Scientist: The target is Secretion system C-terminal sorting domain-containing protein, from Prevotella.

Target sequence: MKLRLLVFIGLMTNLLVSAQAQTSSNDVVFLDEQGRVITNNTTVVLNKVEKTTFPFEGNKISGKVYIQNKSDKSQDVSLSYTINDIDEGDVQVCAYGNCTFHSEAGTYEVGSKLFPIGLKKEAVEIDHSYGEFENCTVTLKLTIKESGSQEEKAGPMITVKFDTKATGIAAVASQKGITYDVYNTQGVLLHKQLTSLTNLPKGVYIVKQTGVAYTKKYVIR

Starting minibinder sequence: GEEERKKQNLKDLEEFLEFLKKELEKFMEENAKVPQESEKLFNRAKFLSDGMRLTVKMIKYIKSQ

This is the structural model for those sequences.
């Protein structure tokens, strides 16, 4: 009897931990442009710069992510962003048919939208316009509320870094606790639990981020 | 003179910026009352916001002269 009770308690505690770990971080997610989930607390590097000429010469770095309700309930999803640092210019964030822009560090609200059950994604466009100094880091954060509930819950957040010095094919996601397994093209493991991809020699790699359901071909030229 | 023209140009741009801000606010209020999906509605908001950003750049340039 005591052994069966101990096994039952162990099973119940494992189930509770698993359920709690999935509900808060997986109900609503950020997606990249390829439809892949961007893990909570991930840093996304944007490096596609275009020159601007009107009204004055400058630079703009743009990117796009998506928000998707993966849960089986309607969710009211609010989007805010924090400009953590910005050396010059402004940041614009557009989502939910709304756009805001700001030139100073701080936290700003974009708005909220009801996401019904279903996998339709909503675009979030972000850009940084600047003259000479590109340094800018922005954290996007979701707050979610299930339909019929009065309680708001923290949703995922991602950090966007505007950095043209990153290589053009590298989407460097660097965050504490995020690791990669790196393979060669023949499937041989070269590095396990690597915390940064920027130090890889020139070559073609297959990269598996821990906790993400997809792999990515990664080319260093 | 030139200083008076600069002051008038700044006033005109600041009034135009306020006009664009009010138009965007009205559009966002109207957009919140209709289905939240139209690509045309999203592009309108971005167009107005981009106009405001450009106006701010012109104001900053004139002030720096």
């Amino acid at each position: 009897m005591k052994l069966r009770l101990l096994v039952f308690i162990g099973l119940m505690t494992n189930l509770l931990v698993s359920a709690q770990a999935q509900t808060s971080s997986n109900d609503v997610v950020f997606l990249d442009e390829q439809g892949r989930v961007i893990t909570n607390n991930t840093t996304v590097v944007l490096n596609k710069v275009e020159k601007t000429t009107f009204p004055f010469e400058g630079n703009k770095i743009s990117g796009k992510v998506y928000i998707q309700n993966k849960s089986d309930k309607s969710q009211d999803v609010s989007l805010s962003y924090t400009i953590n640092d910005i050396d010059e210019g402004d940041v614009q964030v557009c989502a939910y048919g709304n756009c805001t822009f700001h030139s100073e560090a701080g936290t700003y609200e974009v708005g909220s939208k009801l996401f019904p059950i279903g996998l339709k994604k909503e675009a979030v466009e972000i850009d940084h316009s600047y003259g000479e100094f590109e340094n800018c880091t922005v954290t996007l954060k979701l707050t979610i509320k299930e339909s019929g509930s009065q309680e708001e819950k923290a949703g995922p957040m991602i950090t966007v870094k505007f950095d043209t010095k990153a290589t053009g094919i590298a989407a460097v996601a660097s965050q504490k606790g995020i690791t990669y397994d790196v393979y060669n093209t023949q499937g041989v493991l070269l590095h396990k639990q690597l915390t940064s991809l920027t130090n890889l020699p020139k070559g073609v790699y297959i990269v598996k981020q821990t906790g993400v359901a997809y792999t990515k071909k990664y080319v260093i030229r | 003179g030139e200083e008076e023209r600069k002051k008038q140009n700044l006033k005109d741009l600041e009034e135009f910026l306020e006009f664009l801000k009010k138009e965007l606010e009205k559009f966002m209020e109207e957009n919140a009352k209709v289905p939240q999906e139209s690509e045309k509605l999203f592009n309108r908001a971005k167009f107005l916001s981009d106009g405001m950003r450009l106006t701010v750049k012109m104001i900053k340039y004139i002030k720096s002269q």

Colleague: Every structure and every change in binding here is predicted, not measured.

Scientist: Binder N31 hydrogen-bonds to the backbone of target G97, and binder E37, in a loop, grazes target K113 and K120. True or false: N31L with E37Q makes a weaker binder.

Colleague: True, it is predicted to be far weaker, so the start remains the working design. The variant cannot be placed reliably on the target. Leucine's side chain cannot make that hydrogen bond, which may matter, but either mutation could be responsible.

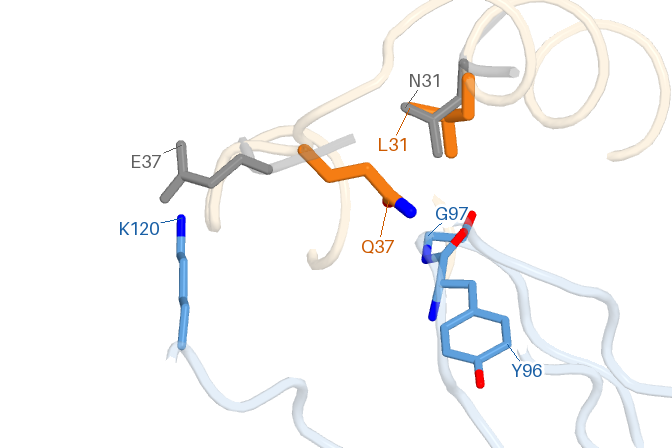
E37Q and N31L laid onto the earlier pose, with old side chains gray, new ones orange, and target Y96, G97 and K120 blue. In every panel, a dashed line is a polar contact in that particular model; the text follows the consensus of the predictions, so the two can differ.

Scientist: In the binder's second helix, A45 lightly touches target G97, N98 and C99, and M58 rests against target P55. Predict how A45L with M58Q shifts affinity.

Colleague: Downward; predicted affinity drops. The leucine presses against those same neighbors, but the glutamine has no stable partner. The binder shifts, gaining contacts with target F54 and S103 while its Y61 leaves target F56. Lost nonpolar packing may outweigh the gains.

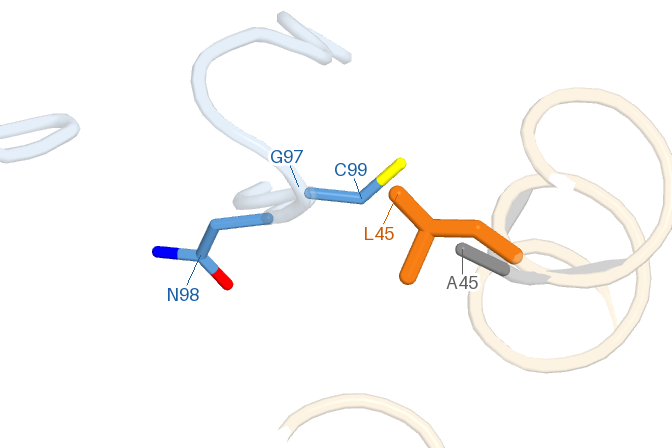
A45L beside target G97, N98 and C99, with the old binder laid onto the new pose.

Scientist: Binder K57 hydrogen-bonds to target S129. Tell me whether K57L improves affinity.

Colleague: No, computed affinity drops. The leucine lies against target F56, the pose moves, and binder R53 picks up S129. A greasy contact seems a poor substitute for lysine's polar tip.

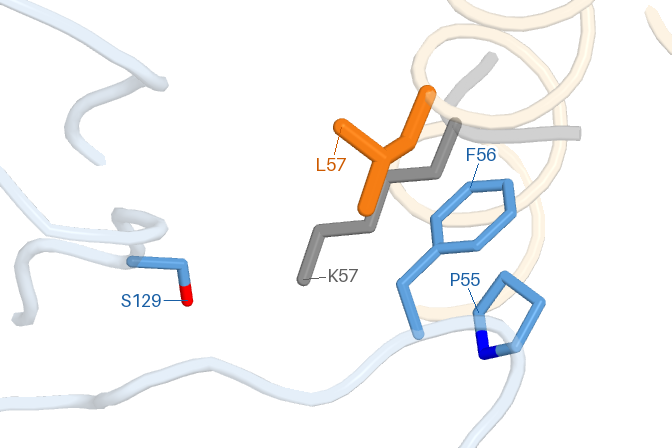
K57L with target P55, F56 and S129.

Scientist: Binder R53, in the second helix, forms salt bridges with target D90 and D127 and lies against Q92 and F101. Which direction does binding move with R53Q?

Colleague: Sharply downward in the prediction, with no dependable placement. Glutamine is shorter and neutral, so it probably leaves the target's aspartates without a charged partner.

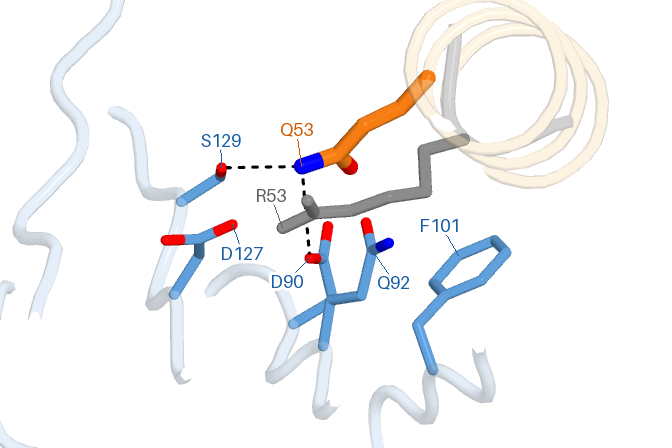
R53Q with target D90, Q92, F101, D127 and S129.

Scientist: Earlier in that helix, binder F42 covers target C94, A95 and E125. Is it correct to say that F42K outperforms the working design?

Colleague: Incorrect; it is predicted to underperform badly, and its position on the target is uncertain. Lysine might seem to suit E125, but a charge probably fits poorly against the nonpolar C94 and A95.

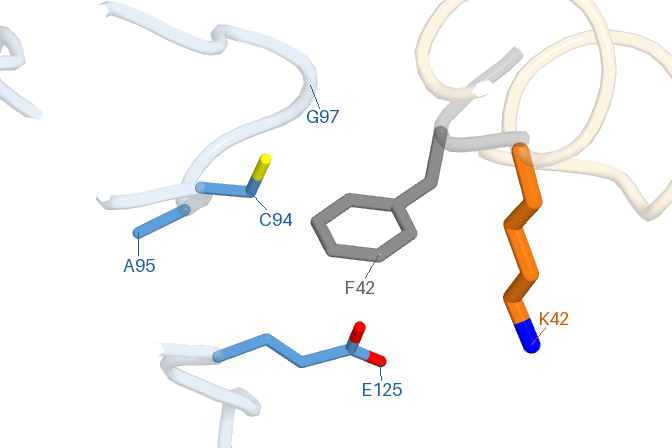
F42K laid onto the earlier pose, near target C94, A95, G97 and E125.

Scientist: Binder S49, midway along that helix, hydrogen-bonds to target Q92 and sits against C99. Rate S49N: helps, hurts, or neutral?

Colleague: It hurts predicted binding, and no trustworthy pose emerges. Asparagine can also form hydrogen bonds, but it may be too large for the space serine occupies.

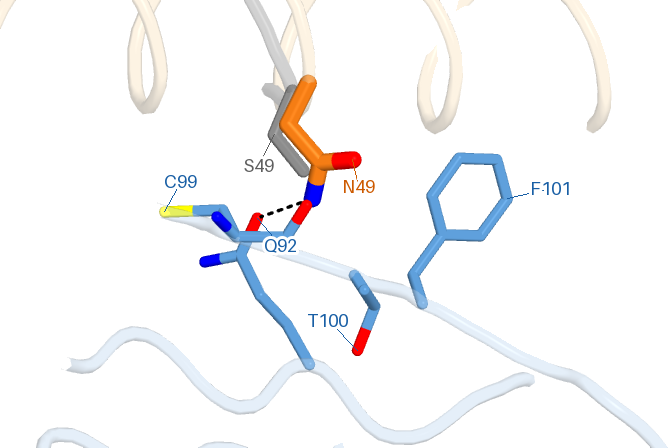
S49N with target Q92, C99, T100 and F101.

Scientist: Binder L54 leans on a target loop at F54 and P55. True or false: L54G makes a weaker binder.

Colleague: False, it is predicted to be stronger, and L54G enters the working design. Glycine only skims those residues, while the binder shifts and its K60 hydrogen-bonds to target S103. Glycine usually costs a helix stability, but removing bulk here may let the binder settle more favorably.

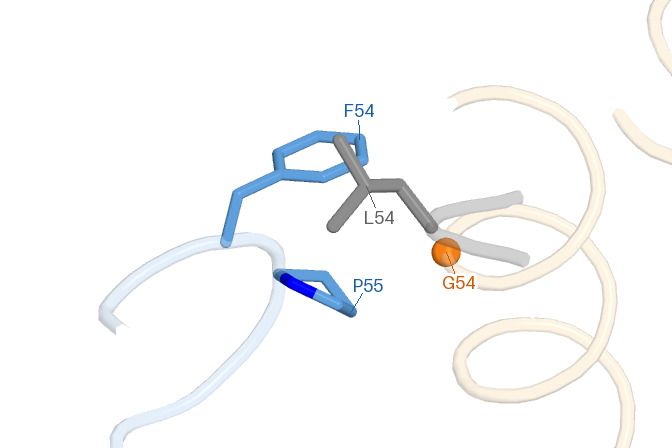
L54G with target F54 and P55.

Scientist: Binder E37 now rests against target K120. Predict how E37V shifts affinity.

Colleague: Upward; modelled affinity rises, and E37V is carried forward. Valine meets target G97, binder N31 regains its hydrogen bond to that residue's backbone, and the backbone of binder V34 bonds to target K113. A compact nonpolar side chain may seat the binder's loop better.

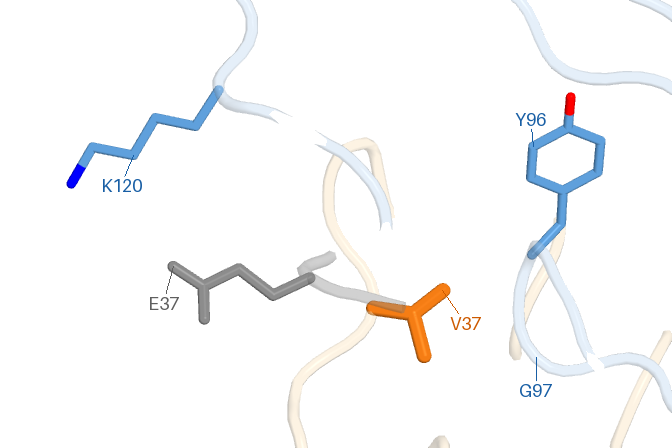
E37V with target Y96, G97 and K120.

Scientist: Binder R53 still pairs with target D90 and D127, and binder Y61, near the helix end, touches target F56. Does R53G with Y61P improve affinity?

Colleague: No, predicted affinity falls steeply, leaving no reliable pose. Glycine cannot form the salt bridges, and proline tends to break helices. Both could contribute, and this variant does not separate them.

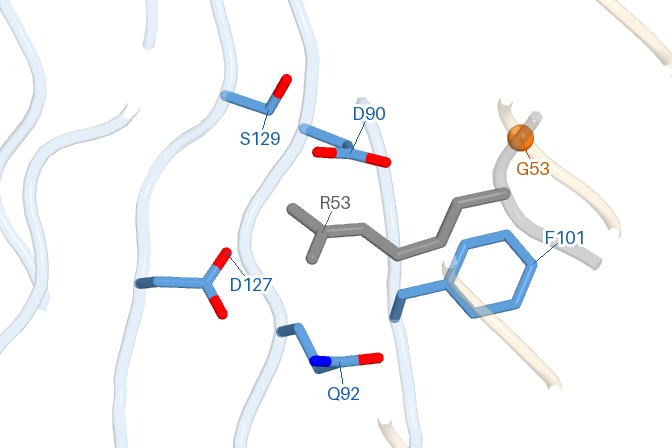
R53G laid onto the earlier pose, near target D90, Q92, F101, D127 and S129.

Scientist: In the binder's loop, P35 hydrogen-bonds through its backbone to target K113, while binder G54 hardly reaches target F54 and P55. Which direction does binding move with P35E and G54R?

Colleague: Downward, as computed. The backbone bond survives, and arginine lies against F54 and P55. Binder V37 trades target G97 for Y96, and binder Q36 loses a hydrogen bond to the backbone of target K121. Renewed bulk at binder position 54 or the rearranged loop could be the cost.

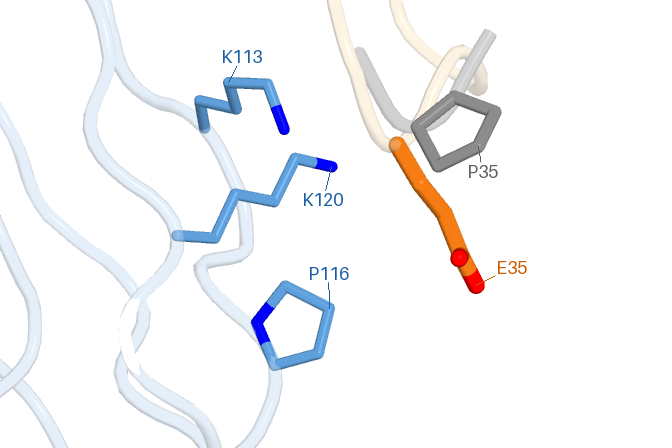
P35E with target K113, P116 and K120.

Scientist: Binder M28, in the first helix, touches target N98, and binder F42 now covers target C94, A95, A123 and E125. Is it correct that M28K with F42I outperforms the working design?

Colleague: Correct; it is predicted to bind better, and both mutations are kept. Lysine still touches N98, and isoleucine retains A123 and E125. Binder Q36 gains contact with target L119 and K120, including a hydrogen bond to the K120 backbone, while binder V34 and V37 release target K113 and G97. The loop may fit better overall, but neither mutation can take the credit alone.

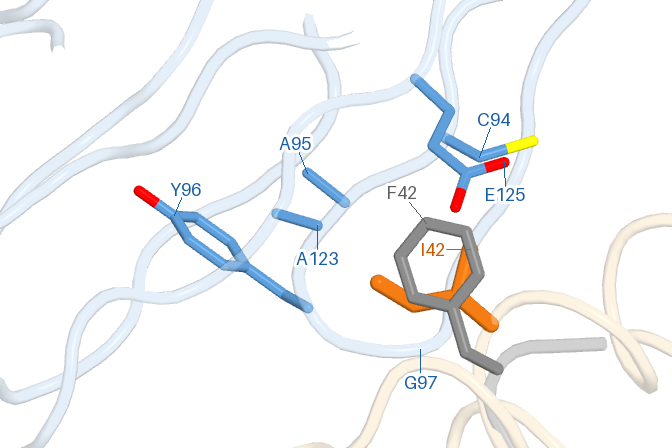
F42I with target C94, A95, Y96, G97, A123 and E125.

Scientist: Binder V37 now nestles against target Y96 and E122, with its backbone hydrogen-bonded to E122. Rate V37N: helps, hurts, or neutral?

Colleague: It hurts, by the prediction. Asparagine makes no lasting contact, and binder Q36 and E39 lose their hydrogen bonds to target K120 and Y66, respectively. Valine's nonpolar packing may hold its neighbors in place.

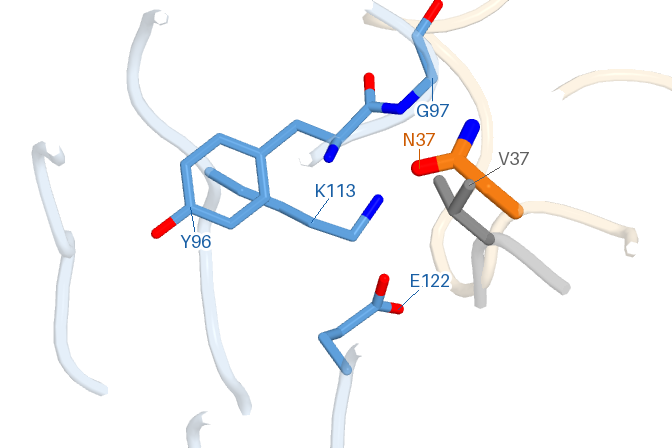
V37N with target Y96, G97, K113 and E122.

Scientist: Binder R53 bridges target D90 and D127, alongside Q92 and F101. True or false: R53K makes a weaker binder.

Colleague: True, it is expected to be much weaker, with no convincing placement. Positive charge alone appears insufficient. Arginine's longer reach and flat, branched tip probably let it engage the aspartates together.

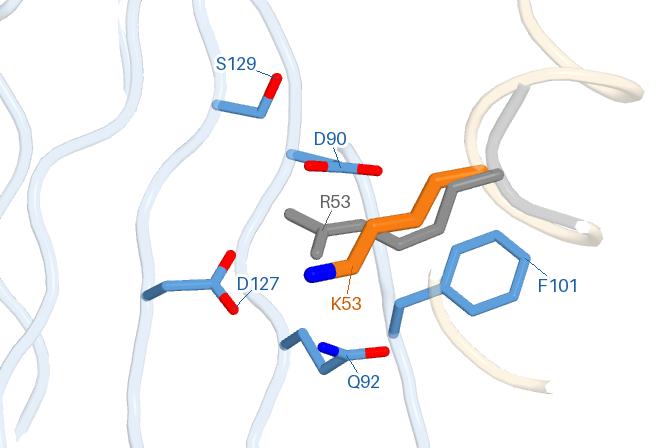
R53K laid onto the earlier pose, near target D90, Q92, F101, D127 and S129.

Scientist: Early in the binder's second helix, E39 forms a salt bridge with target K64, hydrogen-bonds to Y66 and touches A123, close to the like-charged E125. Predict how E39Y shifts affinity.

Colleague: Downward; computed affinity drops. Tyrosine finds no steady partner, and the binder's loop loses hydrogen bonds to target K120 and E122. Glutamate's interactions seem worth more than any relief from repulsion.

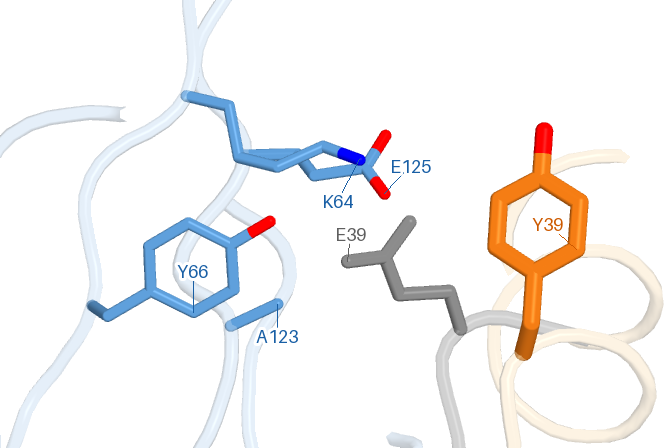
E39Y with target K64, Y66, A123 and E125.

Scientist: With binder R53 paired to target D90 and D127, tell me whether R53N improves affinity.

Colleague: No, predicted affinity drops greatly, and the pose is unresolved. Short, uncharged asparagine presumably replaces neither the salt bridges nor the packing against target F101.

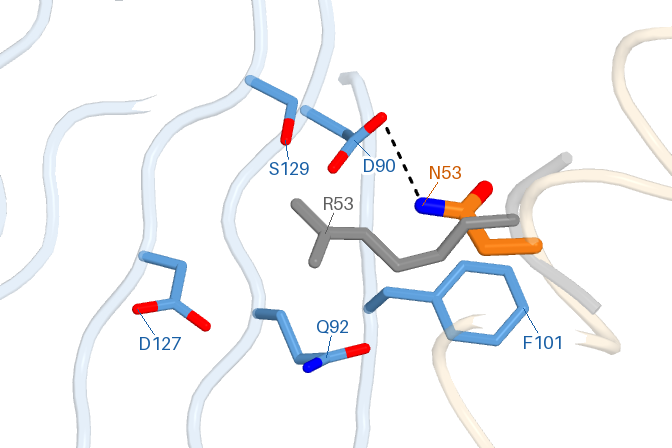
R53N with target D90, Q92, F101, D127 and S129.

Scientist: Binder K57 now lies along target P55 and F56 while hydrogen-bonding to S129. Which direction does binding move with K57Y?

Colleague: Downward in the prediction. Tyrosine keeps only F56, and binder R53 again takes over S129. Despite some gains elsewhere, binder M58 and Y61 lose their hold on the target's F54 to F56 loop. As the leucine variant also suggests, a slender chain with a polar end seems to fit best.

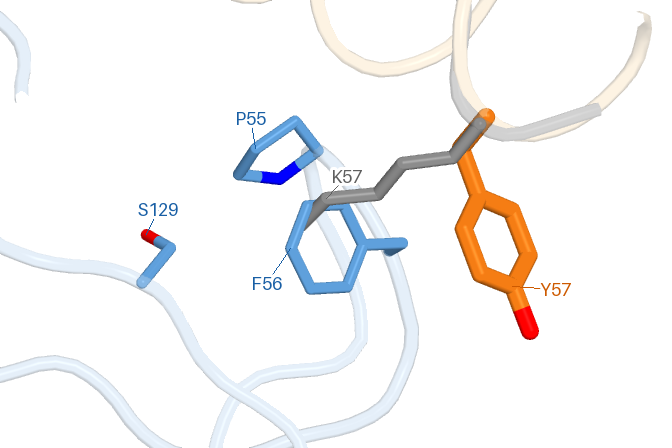
K57Y with target P55, F56 and S129.

Scientist: Binder M58 sits against target F54 and P55. Is it correct to say that M58K outperforms the working design?

Colleague: Incorrect; its modelled binding is far poorer. Lysine leaves that patch and merely brushes target G97, while binder I42 and K57 lose contact with target E125 and P55, respectively. The phenylalanine and proline rings probably favor a nonpolar partner, which also fits the earlier variant containing M58Q.

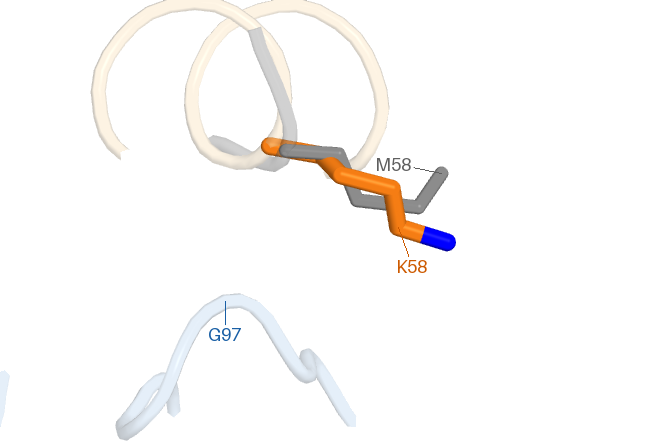
M58K near target G97, with the old binder laid onto the new pose.

Scientist: Binder S49 still bonds to target Q92 beside C99, and binder G54 skims target F54 and P55. Rate S49Y with G54S: helps, hurts, or neutral?

Colleague: It hurts predicted binding severely, and the binder has no credible placement. Tyrosine may crowd the serine's site, consistent with S49N, though a cost from G54S cannot be excluded.

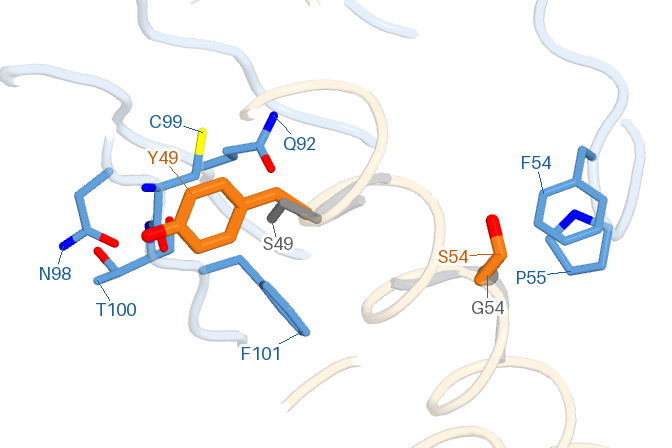
S49Y and G54S laid onto the earlier pose, near target F54, P55, Q92, C99 and F101.

Scientist: Which design comes out best overall?

Colleague: The one carrying M28K, E37V, F42I and L54G. It is predicted to bind far better than the start, and its interface is modelled with confidence.

Its sequence is: GEEERKKQNLKDLEEFLEFLKKELEKFKEENAKVPQVSEKLINRAKFLSDGMRGTVKMIKYIKSQ

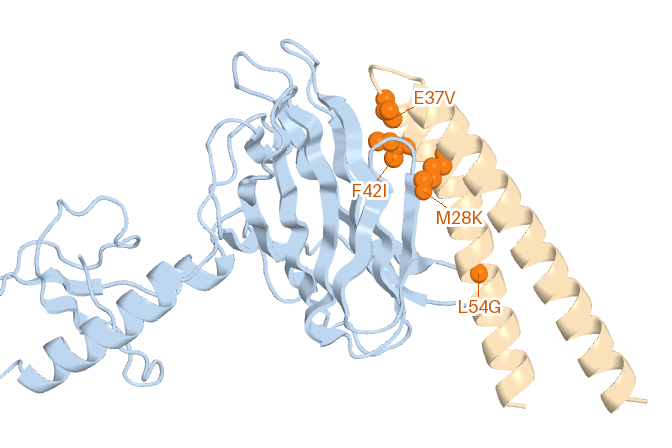
The whole final complex, with the target pale blue, the binder pale orange, and side chains that differ from the start as orange spheres.

Scientist: What does this target want from a binder?

Colleague: The predictions favor a helix built around arginine at binder position 53, reaching target D90 and D127. Nearby, binder S49 and D50 hydrogen-bond to target Q92, binder M52 and V56 cover target F101, and binder K46 pairs with target E125. Of those neighbors, only S49 is probed by a mutation.

Facing the target's F54 to F56 loop, they favor a binder with glycine at 54, lysine at 57 that also reaches target S129, and methionine at 58, with Y61 alongside. At the other end, they favor valine at binder position 37 against target Y96 and E122, and glutamate at 39 for target K64 and Y66. Binder K28 and I42 are supported only as a pair.

The predictions argue against replacing binder R53, even with lysine, enlarging S49, or putting lysine at 42 or 58. They also disfavor leucine at 54, glutamate or asparagine at 37, tyrosine at 39, and leucine or tyrosine at 57.